# Tuning a nanobody against a SnoaL-like protein

A valine sits on a helix of our target, its greasy side chain part of a surface it shares with alanines, glycines and charged residues. The target is a SnoaL-like domain-containing protein from Actinomycetes, and the binder is a nanobody.

Target sequence: MTTPLGQVQAFYTAARSADAVGLAKLLHPGFEAHTAPGMPCGAGGAFHGPDEALGRIWGAVYQEFETVPYPETWQETSDGTFVVTGHYRGTARSTGRAYEAEFVHLWRVADDKLSWLHQYTDTTRWNEALTPIERV

Starting nanobody: QVQLVESGGGMVQPGGSLRLSCAASGFTINDYWMSWVRRAPGKGPEWVSYIFPNSDIAIYADSVKGRFTISRDNAKNTLYLQMNSLKPEDTALYYCARLSWDGGDFNLYWGQGTQVTVSS

In silico complex, binder last:
Amino acid sequence: MTTPLGQVQAFYTAARSADAVGLAKLLHPGFEAHTAPGMPCGAGGAFHGPDEALGRIWGAVYQEFETVPYPETWQETSDGTFVVTGHYRGTARSTGRAYEAEFVHLWRVADDKLSWLHQYTDTTRWNEALTPIERV
Amino acid sequence: QVQLVESGGGMVQPGGSLRLSCAASGFTINDYWMSWVRRAPGKGPEWVSYIFPNSDIAIYADSVKGRFTISRDNAKNTLYLQMNSLKPEDTALYYCARLSWDGGDFNLYWGQGTQVTVSS
């Protein structure tokens, strides 16, 4: 657990178990996050510091969704950015609708902590899950 | 000085309810990410719920969703955990925790804990 890749992997382990303390311990005090602008629940945009990011992204999303990011591929760029691709899978709590949304997460690590996240995801899947299915 | 004092624990039968309180002093609870964490016999700490600063947003462990509610009363500087439909598996020492960053490191402040025992 002392490598930059190991810290990125630990994020997904903590997320899978809904371990908010474990997630918080992984984040650099200067953590910066950028998420897809079309995310629901106010979770899209730029977030500064670990408290804002955990609250406005992870907390807000988890209050409305039961969901887990499943990483599938792992790459590192020559400048040390980690590229993780995968799918979120879960349900929207208010509708009970299951969904699956592809993602790409770009990570950087500083001082053995996650320092930067840029998330791309299929926000159409997220927003469709929040829409009740009308019975006809 | 930061102090957290948990109370409200006790013995209760399955299906019963308890409300835990955490009186905080030395800081304003609305300004911090606050949590309930429990430690069952022979197990490590398990987070139960979080409530975010300046917000009503809360999250829950799967094992307690729909049964437990975290809240705070800013006027009393007190955090609460309402526990309904209690099960033997909920038996644990329950701690109130404040989460903060201090100079590049994440820190938890804990209280002494309050015991909850659920048994027939």
């Amino acid at each position: 657990m002392t490598t930059p890749l190991g810290q990125v992997q630990a994020f997904y382990t903590a997320a899978r178990s809904a371990d908010a303390v474990g997630l918080a311990k992984l984040l650099h005090p200067g953590f910066e996050a950028h998420t897809a602008p079309g995310m629901p629940c106010g979770a899209g945009g730029a977030f500064h510091g670990p408290d804002e990011a955990l609250g406005r992204i992870w907390g807000a999303v988890y209050q409305e969704f039961e969901t887990v990011p499943y990483p599938e591929t792992w790459q590192e760029t020559s400048d040390g950015t980690f590229v993780v691709t995968g799918h979120y899978r879960g349900t929207a709590r208010s509708t009970g609708r299951a969904y699956e949304a592809e993602f790409v997460h770009l990570w950087r690590v500083a001082d053995d902590k996650l320092s930067w996240l840029h998330q791309y995801t299929d926000t159409t899947r997220w927003n469709e899950a929040l829409t009740p299915i009308e019975r006809v | 000085q930061v102090q957290l004092v948990e109370s409200g624990g006790g013995m209760v039968q399955p299906g019963g309810s308890l409300r835990l309180s955490c009186a905080a002093s030395g800081f304003t609870i609305n300004d911090y990410w606050m949590s309930w964490v429990r430690r069952a016999p022979g197990k490590g700490p398990e987070w139960v719920s979080y409530i975010f600063p300046n917000s009503d947003i809360a999250i829950y462990a799967d094992s307690v969703k729909g049964r437990f509610t975290i809240s705070r009363d800013n006027a009393k500087n007190t955090l609460y955990l309402q526990m309904n439909s209690l099960k033997p598996e909920d038996t644990a020492l329950y701690y109130c925790a404040r989460l903060s960053w201090d100079g590049g490191d994440f820190n938890l402040y804990w209280g002494q804990g309050t015991q909850v025992t659920v048994s027939s």

That valine is Val21, counting sequentially along each chain rather than by an antibody scheme. All structures and outcomes here are computed, not measured. Each mutant is built from the best design so far, the baseline, and compared with it.

1. Problem: Is changing the binder's phenylalanine 106 to arginine, in CDR3, a good idea or a bad one? Solution: A bad one; predicted binding drops. An aromatic ring gives way to a flexible, positively charged chain, which may suit this position less. Neither the start nor the mutant has a reliable placement on the target, so contacts cannot confirm that.

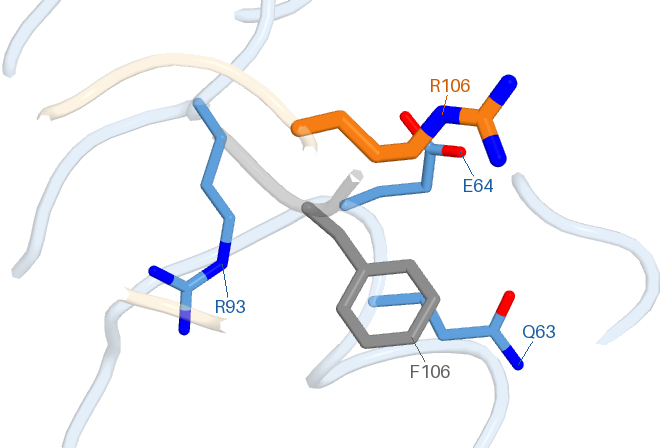
Phenylalanine 106 to arginine near target Gln63, Glu64 and Arg93, with the old binder laid onto the new pose (old side chain gray, new orange, target residues blue). These views use one predicted model apiece and draw its polar contacts as dashes; the text goes by what most predictions agree on, which may be fewer bonds.

2. Problem: Does changing tryptophan 33 to phenylalanine in CDR1, along with phenylalanine 106 to leucine, strengthen binding? Solution: No, modelled binding weakens. Both side chains shrink and offer less surface for packing, but without a dependable pose, neither change can be singled out.

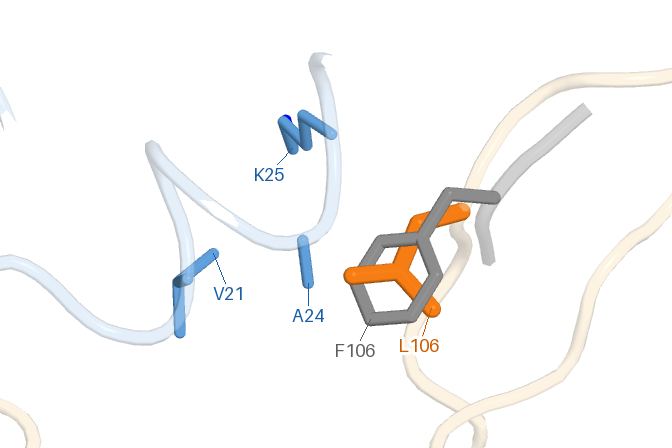
Phenylalanine 106 to leucine, with target Val21, Ala24 and Lys25.

3. Problem: In what direction, if any, does changing glycine 104 to serine move binding? Solution: Downward, the prediction says. Glycine allows backbone shapes that other residues resist, so serine might constrain CDR3. The docking remains too uncertain to tell.

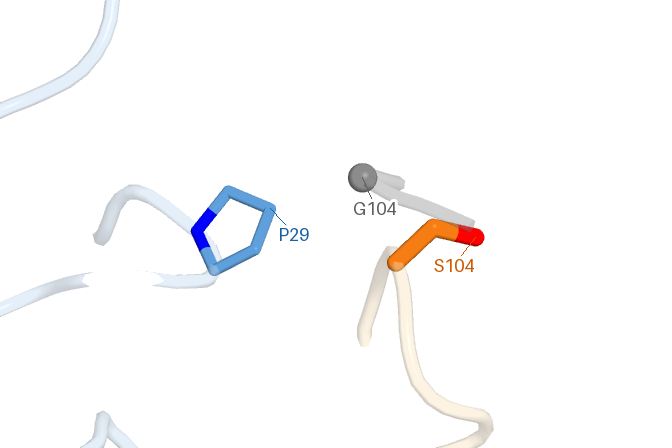
Glycine 104 to serine, with target Pro29.

4. Problem: Would you keep or drop the mutant that takes tyrosine 50 to lysine, in CDR2? Solution: Drop it; computed binding suffers. Trading a broad ring for a charged chain could remove useful packing surface, though there are no trustworthy contacts to check.

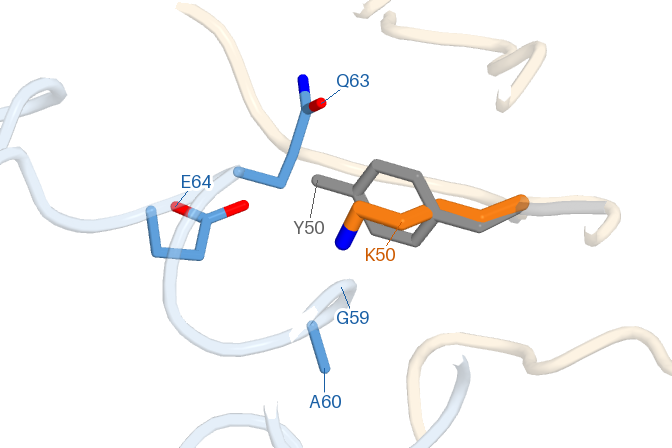
Tyrosine 50 to lysine near target Gly59, Ala60, Gln63 and Glu64, with the old binder laid onto the new pose.

5. Problem: How does changing glycine 104 to glutamate alter recognition of the target? Solution: Predicted recognition worsens. The loop gains bulk and a negative charge, and the pose stays unresolved. Since neutral serine also loses here, charge is unlikely to be the whole explanation.

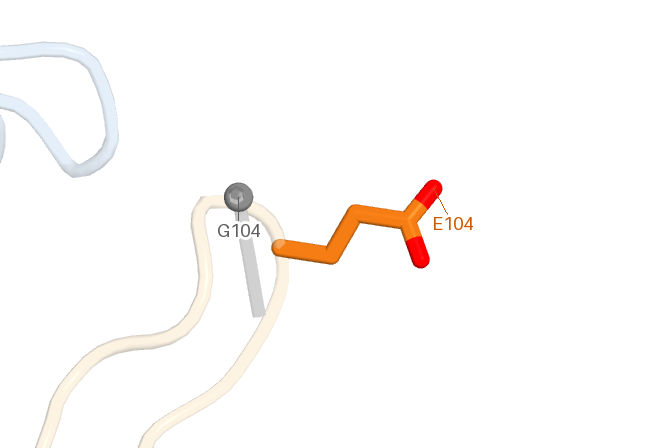
Glycine 104 to glutamate, with the old binder laid onto the new pose and no target residue close enough to draw.

6. Problem: Does changing leucine 99 to isoleucine, together with glycine 104 to glutamine, disrupt association? Solution: Yes, modelled association weakens. One CDR3 change moves a branch nearer the backbone, and the other again puts a polar group at 104. No clear pose emerges to separate their effects, and the start remains the baseline.

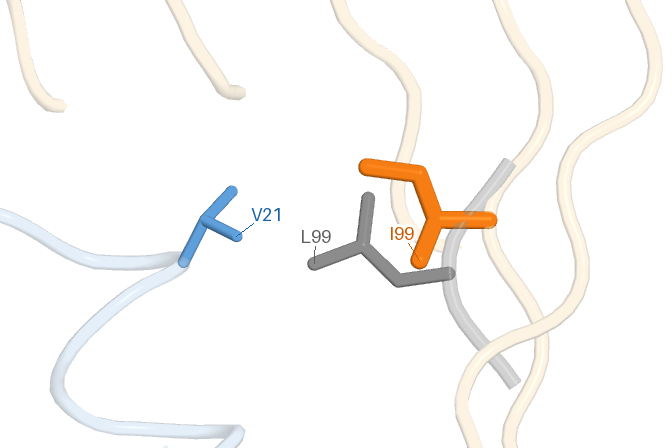
Leucine 99 to isoleucine, with target Val21.

7. Problem: How about proline 53 to alanine in CDR2, plus glycine 104 to alanine: good idea or bad? Solution: Good idea; predicted affinity rises. The nanobody now adopts a credible pose, yet its Ala53 makes no consistent target contact and its Ala104 only grazes the target's Pro29. Removing proline may relax CDR2, or alanine may steady CDR3, but this mutant cannot tell us which. Both changes enter the baseline.

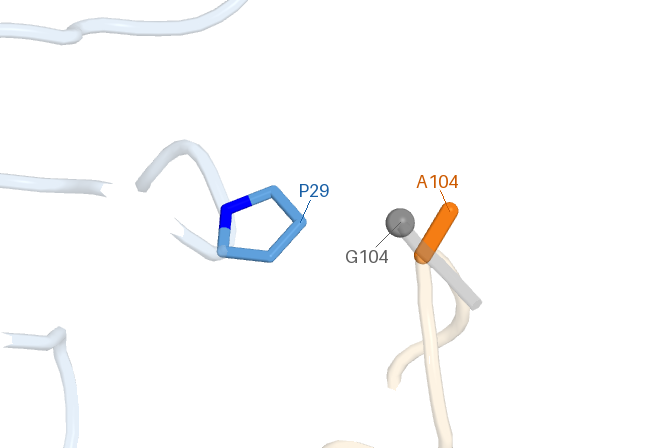
Glycine 104 to alanine, with target Pro29.

8. Problem: Does changing isoleucine 59 to valine, in CDR2, give stronger binding than the baseline? Solution: No, computed binding weakens sharply. The binder's Ile59 rests against target Gly59 and Tyr62, whereas the valine mutant cannot be placed reliably. Valine is just one carbon smaller, which suggests that reach matters against this helix.

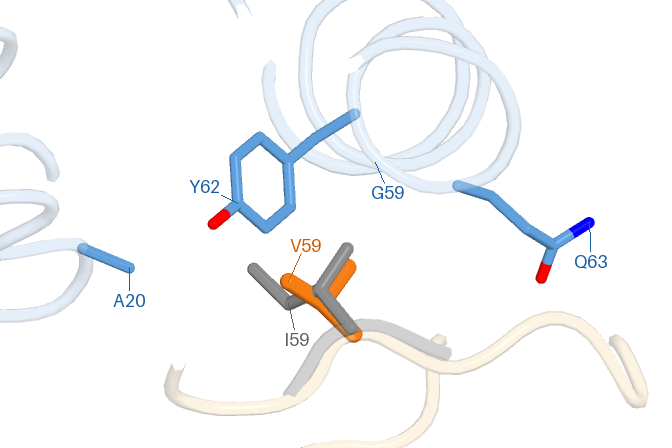
Isoleucine 59 to valine near target Ala20, Gly59, Tyr62 and Gln63, with the mutant laid onto the earlier design's pose.

9. Problem: Which way, if any, does changing leucine 108 to isoleucine in CDR3 move binding? Solution: Upward, by a large predicted margin. Leucine brushes the target's Lys25, while isoleucine brushes Val21. Elsewhere, binder Asn54 gains a backbone hydrogen bond to target Arg56, and binder Leu99 stops packing against Val21. Such light contact at 108 hardly explains the gain, so the shifted branch may act indirectly on how the loops sit. Ile108 joins the baseline.

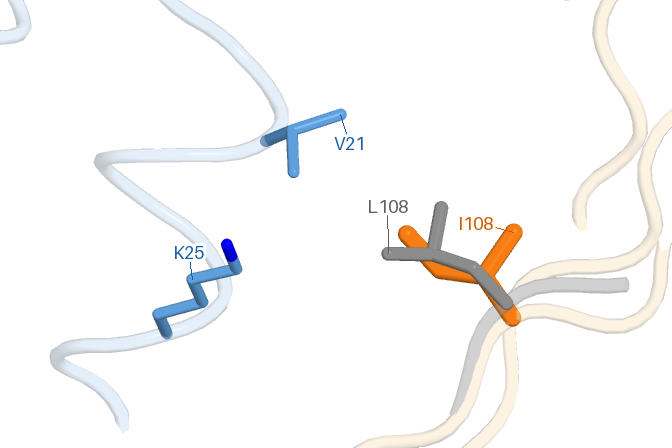
Leucine 108 to isoleucine, with target Val21 and Lys25.

10. Problem: Would you keep or drop a change of tyrosine 50 to methionine? Solution: Drop it; expected binding suffers badly. The tyrosine lies against target Ala20 and Val21, and with methionine the pose becomes uncertain. Both lysine and hydrophobic methionine lose here, so the flat, rigid ring probably supplies something a flexible chain cannot.

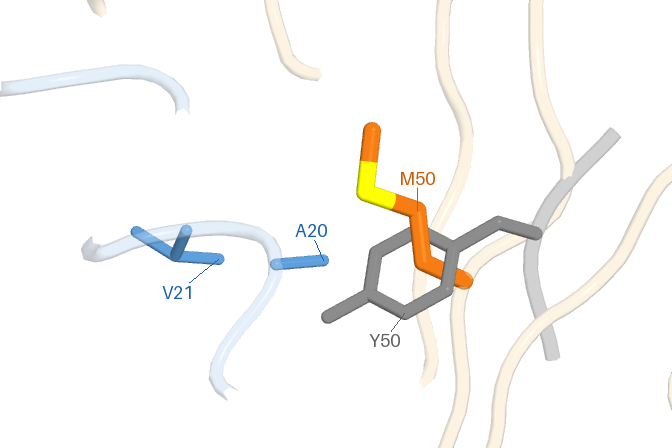
Tyrosine 50 to methionine, with target Ala20 and Val21.

11. Problem: How does recognition respond to changing asparagine 54 to tryptophan and isoleucine 57 to glutamine, both in CDR2? Solution: It is predicted to worsen greatly. In the baseline, Asn54 makes its backbone hydrogen bond to target Arg56, and Ile57 covers target Gly59 and Ala60. The mutant has no convincing fit. Tryptophan may crowd the loop, or polar glutamine may cover that patch poorly, and either could be responsible.

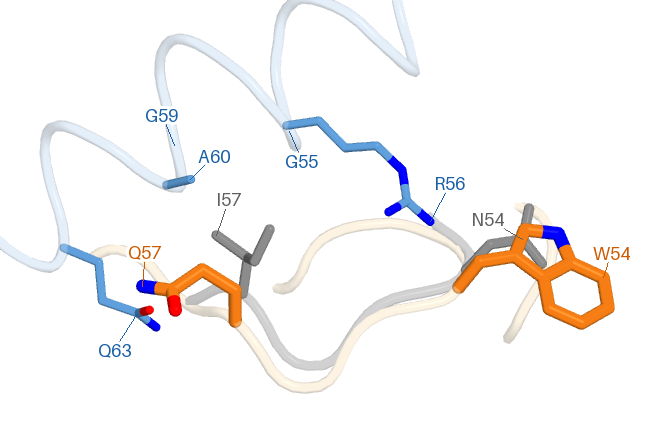
Isoleucine 57 to glutamine and asparagine 54 to tryptophan near target Gly55, Arg56, Gly59, Ala60 and Gln63, with the mutant laid onto the earlier design's pose.

12. Problem: Does changing phenylalanine 52 to isoleucine and isoleucine 59 to tryptophan, again in CDR2, disrupt association? Solution: Yes, modelled association is severely disrupted. The binder's Phe52 lies across target Leu54, Gly55 and Gly59, where the glycines leave room for a ring to approach the helix. Its Ile59 meets target Gly59 and Tyr62. Removing one ring and adding a larger one nearby leaves the pose in doubt, plausibly through mismatched shape, though the blame cannot be divided.

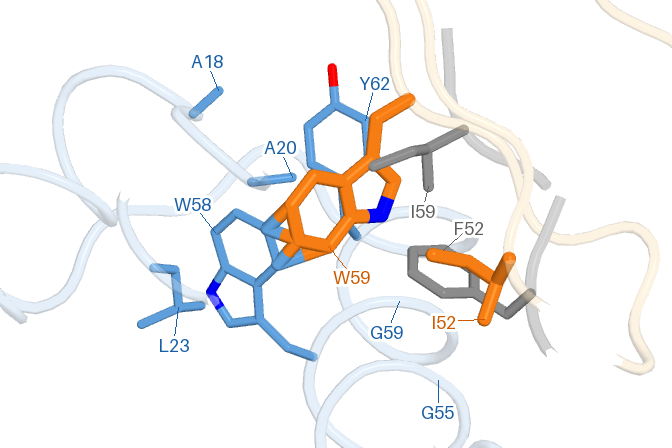
Isoleucine 59 to tryptophan and phenylalanine 52 to isoleucine, with target residues including Ala20, Gly55, Trp58, Gly59 and Tyr62.

13. Problem: Take serine 55 to threonine in CDR2, and alanine 104 to glycine: good idea or bad? Solution: Good idea; computed affinity rises. Serine has no lasting target contact, while threonine, with its extra methyl group, packs against target Arg56. Position 104 skims target Pro29 either way. Binder Ile59 loses contact with target Gly59, and binder Asp62 no longer sits near the like-charged target Glu66. New packing and reduced repulsion may both help, although neither change is tested alone. Both carry forward.

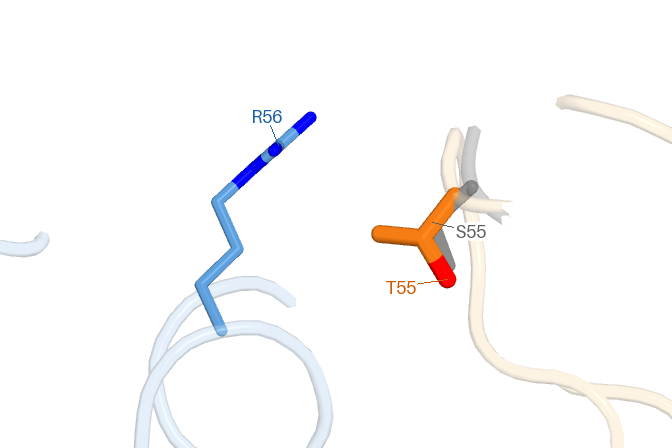
Serine 55 to threonine, with target Arg56.

14. Problem: Does changing phenylalanine 106 to leucine, by itself, bring stronger binding? Solution: No; predicted binding about matches the baseline. Phenylalanine contacts target Val21, Ala24 and Lys25, and leucine gives up Val21. Meanwhile, binder Trp101 gains a hydrogen bond to the backbone of target Ala24, and binder Asp105 forms a salt bridge with target Lys113. These gains may offset the lost packing. The baseline keeps Phe106.

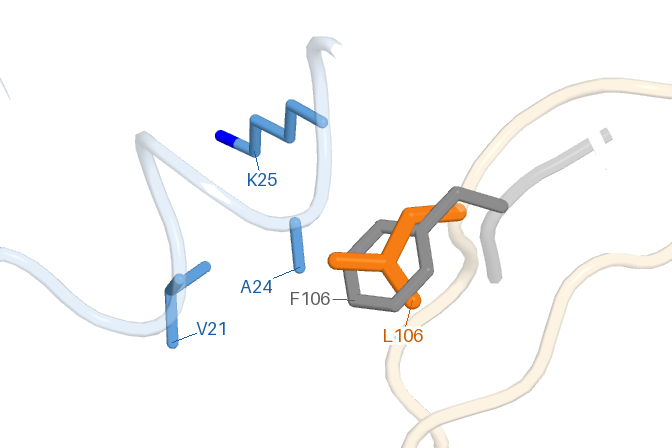
Phenylalanine 106 to leucine, with target Val21, Ala24 and Lys25.

15. Problem: In what direction, if any, does changing phenylalanine 106 to tyrosine move binding? Solution: Steeply downward, in the prediction. Like leucine, tyrosine keeps target Ala24 and Lys25 but loses Val21, so that loss alone cannot explain the drop. Here binder Trp101 also loses its hydrogen bond to the backbone of target Leu27. The added hydroxyl may be hard to accommodate, nudging CDR3 out of position.

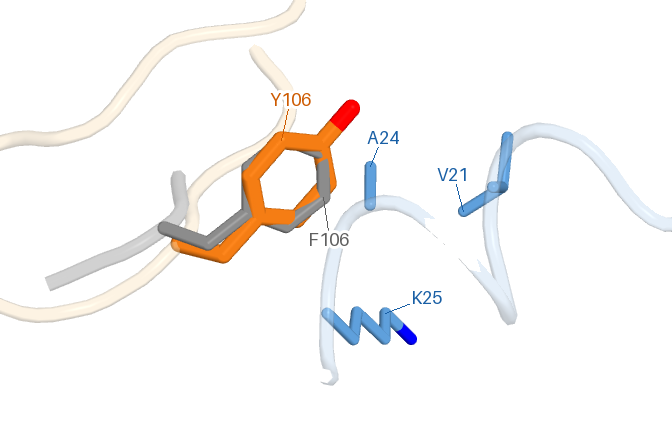
Phenylalanine 106 to tyrosine, with target Val21, Ala24 and Lys25.

The best design is mutant 13, which ranks far above the start and has a confidently predicted interface. It carries proline 53 to alanine, serine 55 to threonine and leucine 108 to isoleucine, with position 104 back at glycine.

Final nanobody: QVQLVESGGGMVQPGGSLRLSCAASGFTINDYWMSWVRRAPGKGPEWVSYIFANTDIAIYADSVKGRFTISRDNAKNTLYLQMNSLKPEDTALYYCARLSWDGGDFNIYWGQGTQVTVSS

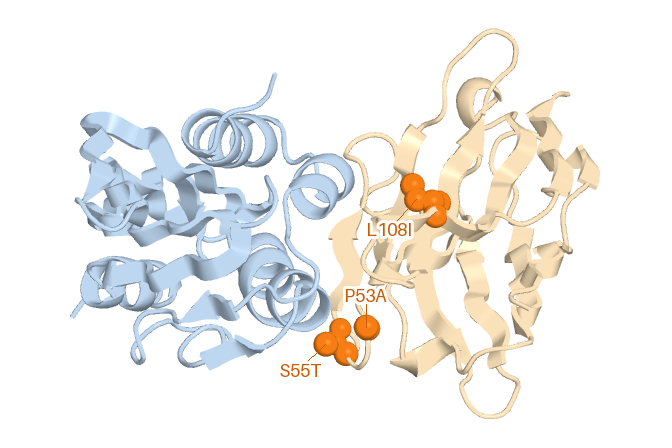
The whole final complex, with the target pale blue, the binder pale orange and side chains that differ from the start as orange spheres.

So what does this target want? The predictions favor aromatic cover around its Val21, supplied by the binder's Trp33, framework Trp47, Tyr50 and Phe106, with leucine an acceptable alternative at 106. Binder Trp101 extends that cover over target Ala24, Pro29, Pro50, Asp51 and Leu54, and hydrogen bonds to the Leu27 backbone.

Along the target's helical stretch from Asp51 to Gln63, they favor a closely fitted CDR2: a ring at 52, alanine at 53, threonine at 55 and isoleucines at 57 and 59. Binder Asn54 and Ala58 add backbone hydrogen bonds to target Arg56 and Gln63, respectively. Several of these preferences rest on paired changes or contacts alone, whereas isoleucine at 108 in CDR3 is supported by a single change.

For predicted binding, keep binder position 104 small, as glycine or alanine. Avoid polar side chains there and at 106, flexible replacements for the ring at 50, and a shorter side chain at 59.